User: A lone glutamate, the only acidic residue in the site, sits on a strand of urease subunit gamma. I want to compare swaps in a nanobody that meets this strand and the nearby helices.

The target is: MNLSLREVQKLLITVAADVARRRLARGLKLNYSEAVALITDHVMEGARDGKLVADLMQSAREVLRVDQVMEGVDTMVSIIQVEVTFPDGTKLVSVHDPIYK

The starting binder is: AVQLQASGGGFVQPGGSLRLSCAASGFTFSYYGMGWFRQAPGKEREFVSAIDPGGAITYYADSVKGRFTISRDNSKNTVYLQMNSLRAEDTATYYCARQGAILIFMFDEPEFYDVWGQGTQVTVSS

Here is the predicted structure of the unmutated complex.
Amino acid sequence: MNLSLREVQKLLITVAADVARRRLARGLKLNYSEAVALITDHVMEGARDGKLVADLMQSAREVLRVDQVMEGVDTMVSIIQVEVTFPDGTKLVSVHDPIYK
Amino acid sequence: AVQLQASGGGFVQPGGSLRLSCAASGFTFSYYGMGWFRQAPGKEREFVSAIDPGGAITYYADSVKGRFTISRDNSKNTVYLQMNSLRAEDTATYYCARQGAILIFMFDEPEFYDVWGQGTQVTVSS
Repeated sequence: MNLSLREVQKLLITVAADVARRRLARGLKLNYSEAVALITDHVMEGARDGKLVADLMQSAREVLRVDQVMEGVDTMVSIIQVEVTFPDGTKLVSVHDPIYK
Repeated sequence: AVQLQASGGGFVQPGGSLRLSCAASGFTFSYYGMGWFRQAPGKEREFVSAIDPGGAITYYADSVKGRFTISRDNSKNTVYLQMNSLRAEDTATYYCARQGAILIFMFDEPEFYDVWGQGTQVTVSS
């Protein structure tokens, strides 16, 4: 199987987001990688659903609360930039301070 | 001041190895992803490798995959590039750089890196 770097990263994000959801359901706090993956997956799925960039920038900031992540993760995850495909084209989504208090 | 200082370059024969170091100062190193780029004379700057803040996730250009290994030591504020099985085509100035944000799918694009080191020369010749 010959996957591009982009395809590999997408698969890793998808798997890590699924792991993150199971851990949240068990009441566990997420680490850095899990938090980034969950927020990124929200953006990618919303883009596939045809949501607007502006709506995704706002809704992505509602995915994780600071008490759902390990100490310091909210500070480490300050800006996420995701290039995603929407029905009308590929766009950059920038999520600032995505882990809310 | 935010600074990156690359070192460890030199002259090496084909098939040889070098280890580059990039020392960081002036910022919280463990919060940032890092990358290595290289530029040969007359060519565009090219992506080599990238590493996430925790060191768990690494990326490599196809041309170096299996030969180069990126790593970091957050206690020493240093990112490394272990270069094995060097070829003449690897001759370039190697630059370390800091990611300006958490980059999804753009880790190989130099415009998304906000701090750059001065570079260290690697020369691979017979």

Expert: All structures and outcomes here are computed, and none is confirmed by experiment. Numbering runs sequentially along each chain, with no antibody scheme. Each design is compared with the working design, meaning the best so far.

User: Should I expect swapping binder Phe105 to Gln to leave binding intact, or change it?

Expert: Change it, much for the worse, the prediction says. Phe105, in CDR3, nestles among target Arg6, Gln9, Lys10, Ile13, Met44 and Val82. With Gln, the binder has no reliable placement. A polar amide probably cannot replace the ring's broad nonpolar surface.

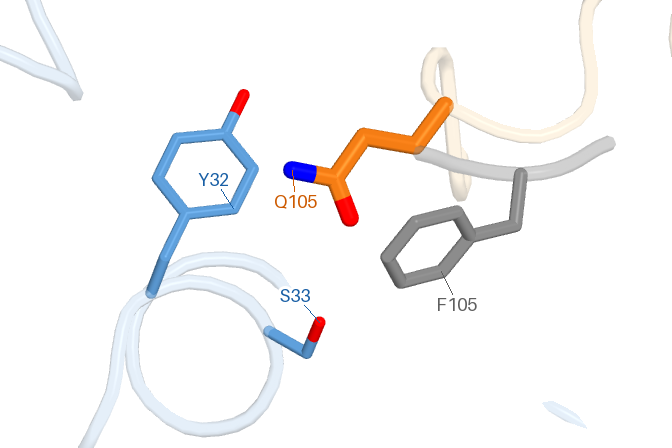
Phe105 (gray) to Gln (orange), with the old binder overlaid on the new pose and target Tyr32 and Ser33 in blue. In every panel, a dashed line is a polar contact in that particular model; the text goes by what most predictions agree on, which may be fewer bonds.

User: What is your verdict on binder Pro53 to Phe: a help, a hindrance, or neither?

Expert: A predicted hindrance. Pro53, in CDR2, rests against target Tyr32, whereas the Phe design docks uncertainly. The ring may be too bulky there.

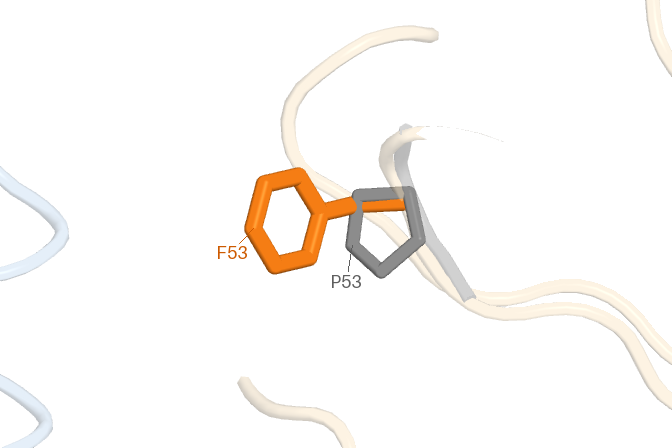
Pro53 to Phe, with the old binder overlaid on the new pose and no target residue near enough to draw.

User: Rate binder Ile104 to Tyr as positive, negative, or null for affinity.

Expert: Negative, as modelled. Ile104, in CDR3, touches target Thr40, Gln81 and Val82, and its backbone hydrogen-bonds to that of Gln81. Tyr leaves the pose in doubt, perhaps because it crowds this backbone pairing.

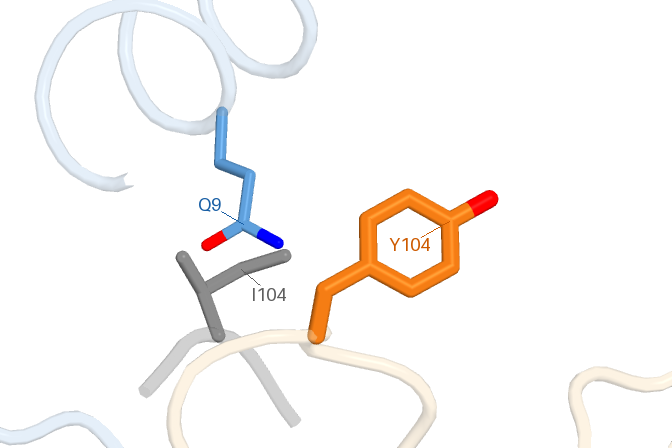
Ile104 to Tyr near target Gln9, with the old binder overlaid on the new pose.

User: Would binder Glu109 to Arg strengthen the grip on the target?

Expert: Yes, it strengthens predicted binding. Glu109, in CDR3, holds a negative charge close to target Glu83, while Arg forms a salt bridge with it. Turning repulsion into attraction probably explains the gain. Arg109 joins the working design.

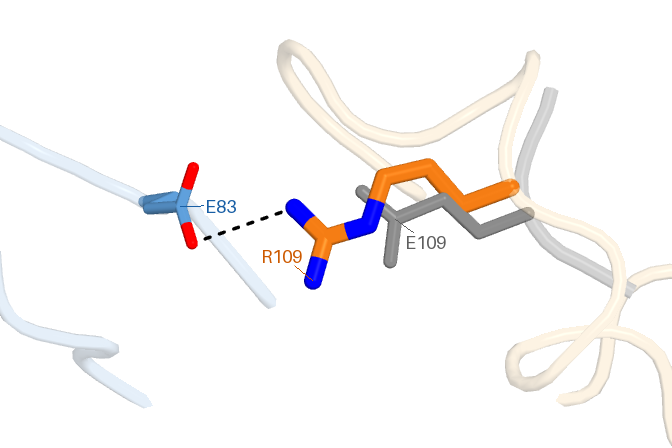
Glu109 to Arg beside target Glu83.

User: Does binder Phe107 to Tyr leave binding intact, or change it?

Expert: It changes predicted binding for the better. Phe107, in CDR3, lies against target Leu5 and Gln9, and Tyr trades that packing for a hydrogen bond to Gln9. Elsewhere, binder Phe112 settles against target Gln81 and Leu92, binder Phe47 leaves Leu5, and binder Tyr59 and the Phe105 backbone lose their hydrogen bonds to Gln9. The new hydroxyl plausibly helps, though the rearrangement may contribute. Tyr107 is carried forward.

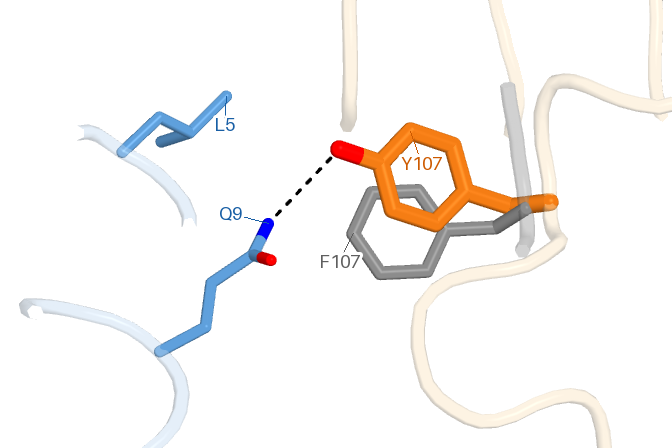
Phe107 to Tyr with target Leu5 and Gln9.

User: Is binder Phe105 to Trp a help, a hindrance, or neither?

Expert: A large hindrance, by prediction. Phe fits between the target's helices and Val82, but Trp yields no trustworthy pose. Taken with the Gln design, this suggests that the pocket selects for size as well as nonpolar character.

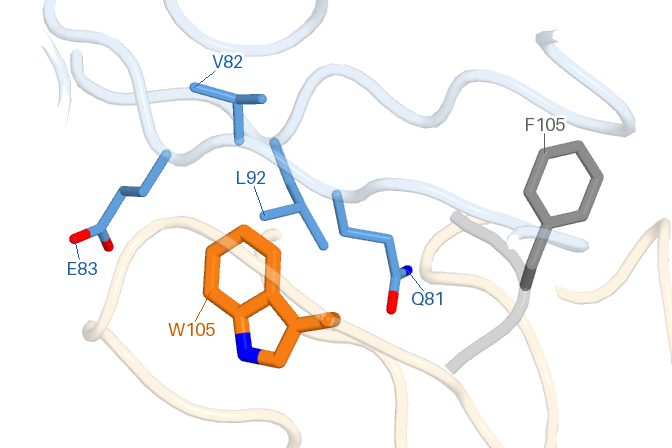
Phe105 to Trp near target Gln81, Val82, Glu83 and Leu92, with the old binder overlaid on the new pose.

User: Is binder Ile102 to Val positive, negative, or null for affinity?

Expert: Null, most likely, as computed. At this CDR3 position, Val loses target Val77 but still touches Tyr32, Val36 and Ile80 and keeps the backbone hydrogen bonds to Ile79 and Gln81. The extra carbon seems dispensable, though the working design keeps Ile.

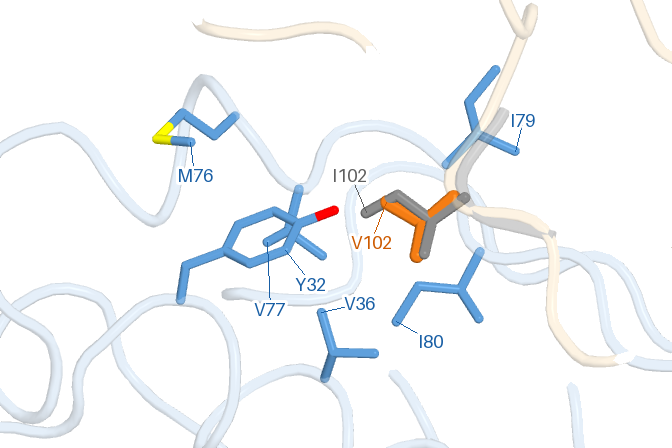
Ile102 to Val among target Tyr32, Val36, Val77 and Ile80.

User: Would binder Tyr107 to Glu strengthen the grip?

Expert: No, it greatly weakens the predicted grip. Tyr hydrogen-bonds to target Gln9, while the Glu design finds no dependable pose. Glu can accept hydrogen bonds, so polarity alone seems insufficient without a ring.

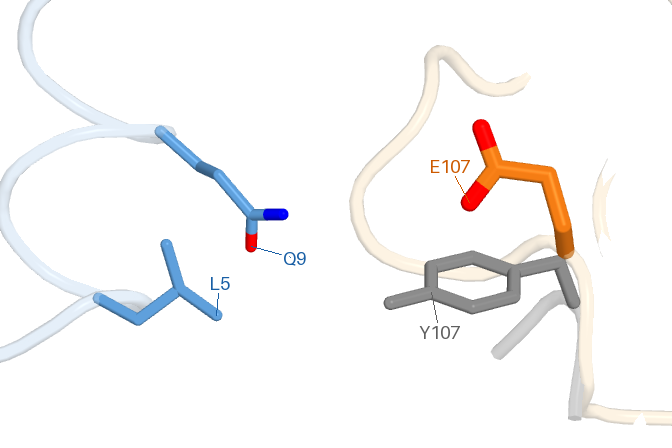
Tyr107 to Glu with target Leu5 and Gln9.

User: Should I expect binder Arg109 to His to leave binding intact?

Expert: No, expect a change for the worse. The salt bridge to target Glu83 disappears, and His makes no lasting contact, probably because it is shorter and mostly uncharged. Binder Tyr59 regains its hydrogen bond to target Gln9, but binder Phe112 lifts off target Gln81 and Leu92.

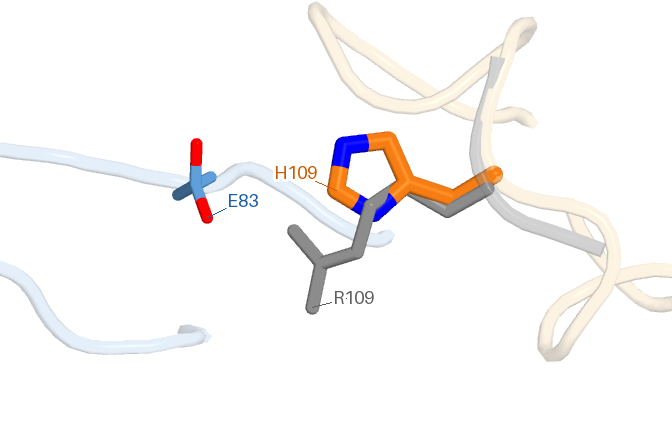
Arg109 to His beside target Glu83.

User: Your verdict on binder Tyr107 to Trp: help, hindrance, or neither?

Expert: Neither, really, in the prediction. Trp keeps a hydrogen bond to target Gln9 and lies against it and Leu5. Binder Tyr59 and the Phe105 backbone recover their bonds to Gln9, while binder Phe112 loses target Gln81 and Leu92. Either ring with a hydrogen-bond donor seems to serve, and Tyr107 stays.

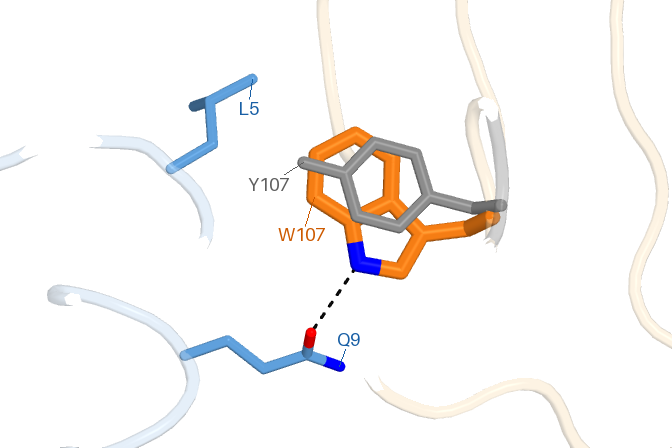
Tyr107 to Trp with target Leu5 and Gln9.

User: Rate binder Tyr31 to Arg for affinity.

Expert: Roughly null, as modelled. Tyr31, in CDR1, leans on target Met76, whereas Arg only grazes Thr75 and Met76. Binder Phe112 also loses target Gln81. These contacts appear to matter little, and Tyr31 remains.

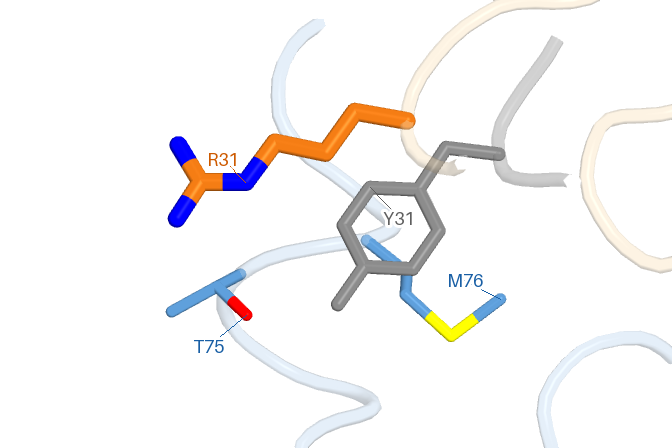
Tyr31 to Arg beside target Thr75 and Met76.

User: Would binder Phe112 to Asn tighten the hold on the target?

Expert: No, the predicted hold is far weaker. Phe112, in CDR3, covers target Gln81 and Leu92, while Asn makes no consistent contact. Binder Phe105 and Met106 both lose target Val82, and binder Arg109 comes near the like charge of target Arg6. The ring may brace the whole loop.

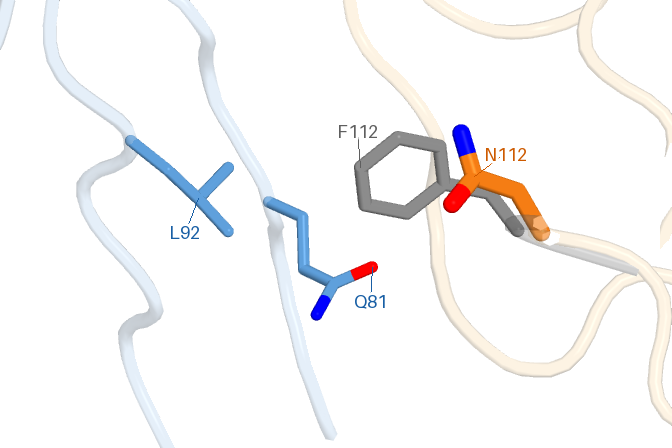
Phe112 to Asn with target Gln81 and Leu92.

User: Does binder Arg109 to Val leave binding intact, or change it?

Expert: It changes computed binding greatly for the worse. Val cannot reproduce the salt bridge to target Glu83, and no convincing pose emerges. Alongside Glu and His, it points to a preference for a long, positive side chain.

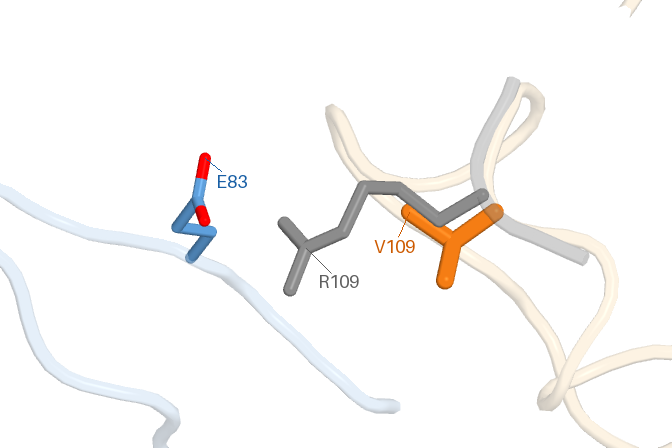
Arg109 to Val beside target Glu83.

User: Is binder Met106 to Val a help, a hindrance, or neither?

Expert: A major predicted hindrance. Met106, in CDR3, stretches across target Gln81, Val82, Glu83 and Leu92. With Val the binder's placement is unclear. A short, branched side chain probably cannot span that strand surface.

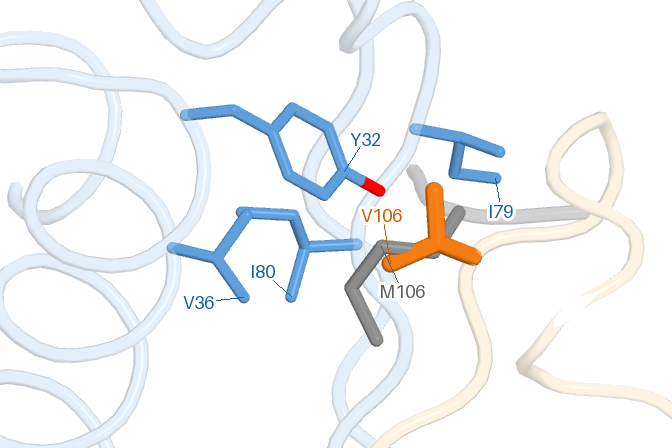
Met106 to Val near target Tyr32, Val36, Ile79 and Ile80, with the old binder overlaid on the new pose.

User: Rate binder Pro53 to Ile as positive, negative, or null.

Expert: Positive for predicted affinity. Both residues rest on target Tyr32, so the contacts do not explain the gain. Ile may fit that ring better than Pro without the bulk of Phe. Ile53 enters the working design.

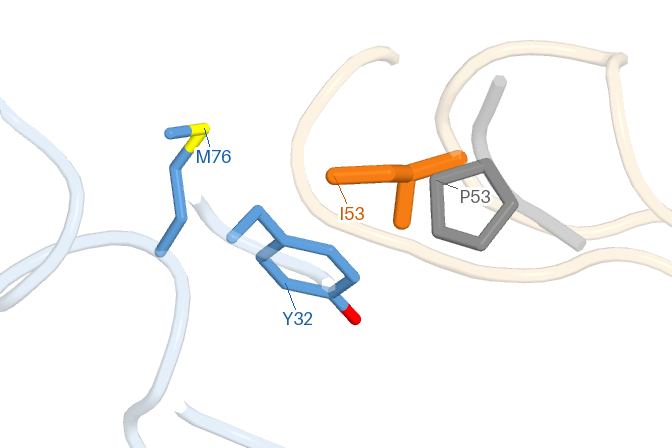
Pro53 to Ile with target Tyr32 and Met76.

User: Would binder Ala101 to Gly strengthen the grip?

Expert: No, it slightly weakens the modelled grip. Ala101, in CDR3, sits against target Ile79 and Gln81, which Gly hardly reaches. Binder Leu103 picks up Gln81, but binder Tyr31 and Phe105 lose target Thr75 and Arg6, respectively. The methyl group probably adds a little packing or stiffness.

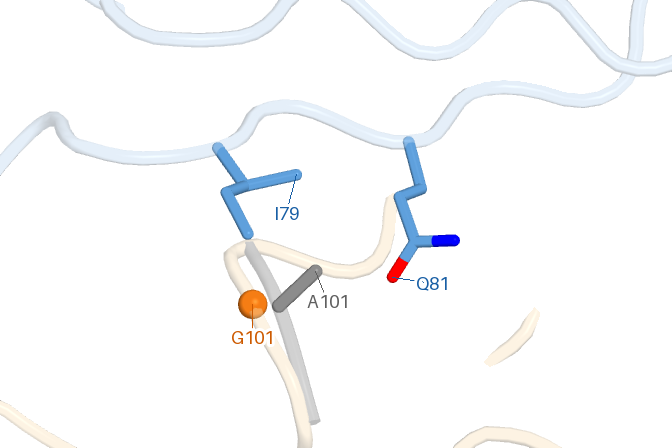
Ala101 to Gly beside target Ile79 and Gln81.

User: Should I expect binder Phe112 to Tyr to leave binding intact, or change it?

Expert: Change it, for the worse, by prediction. Phe112 presses on target Leu92, whereas Tyr only skims Gln81, Glu83 and Leu92, and binder Arg109 again nears target Arg6. As with Asn, a polar group seems unwelcome here.

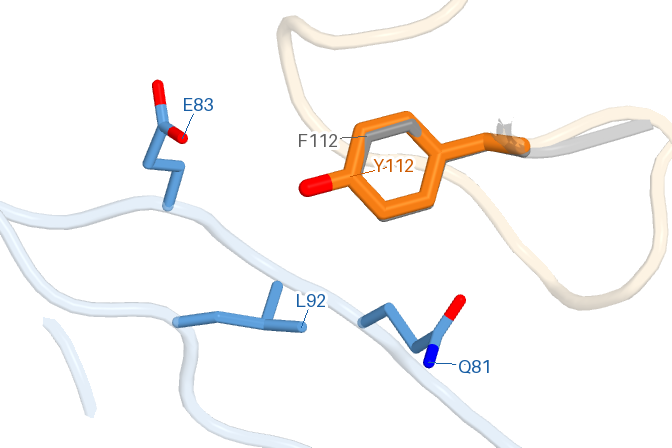
Phe112 to Tyr with target Gln81, Glu83 and Leu92.

User: Which design comes out best overall?

Expert: The one combining Glu109 to Arg, Phe107 to Tyr and Pro53 to Ile. It is predicted to bind far better than the start, with moderate confidence in its interface.

Its sequence is: AVQLQASGGGFVQPGGSLRLSCAASGFTFSYYGMGWFRQAPGKEREFVSAIDIGGAITYYADSVKGRFTISRDNSKNTVYLQMNSLRAEDTATYYCARQGAILIFMYDRPEFYDVWGQGTQVTVSS

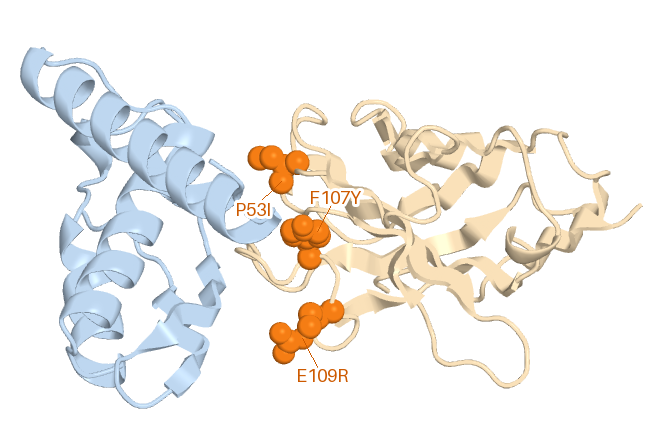
The whole complex, target pale blue and binder pale orange, with binder Ile53, Tyr107 and Arg109 as orange spheres.

User: What does this target want from a binder?

Expert: The predictions favor an interface carried by CDR3, with binder residues 102 and 104 pairing their backbones with the target strand at Ile79 and Gln81. Around that pairing they favor nonpolar side chains of fitting size: Ala at 101, Ile or Val at 102, Ile at 104, Phe at 105, Met at 106 and Phe at 112. In CDR2, Ile53 suits target Tyr32, while position 31 in CDR1 looks tolerant.

They also favor two polar contacts: Tyr or Trp at binder position 107 for target Gln9, and Arg at 109 for target Glu83. They advise against larger rings at 53, 104 and 105, polar replacements at 105 and 112, Glu at 107 or 109, and shorter side chains at 106 and 109.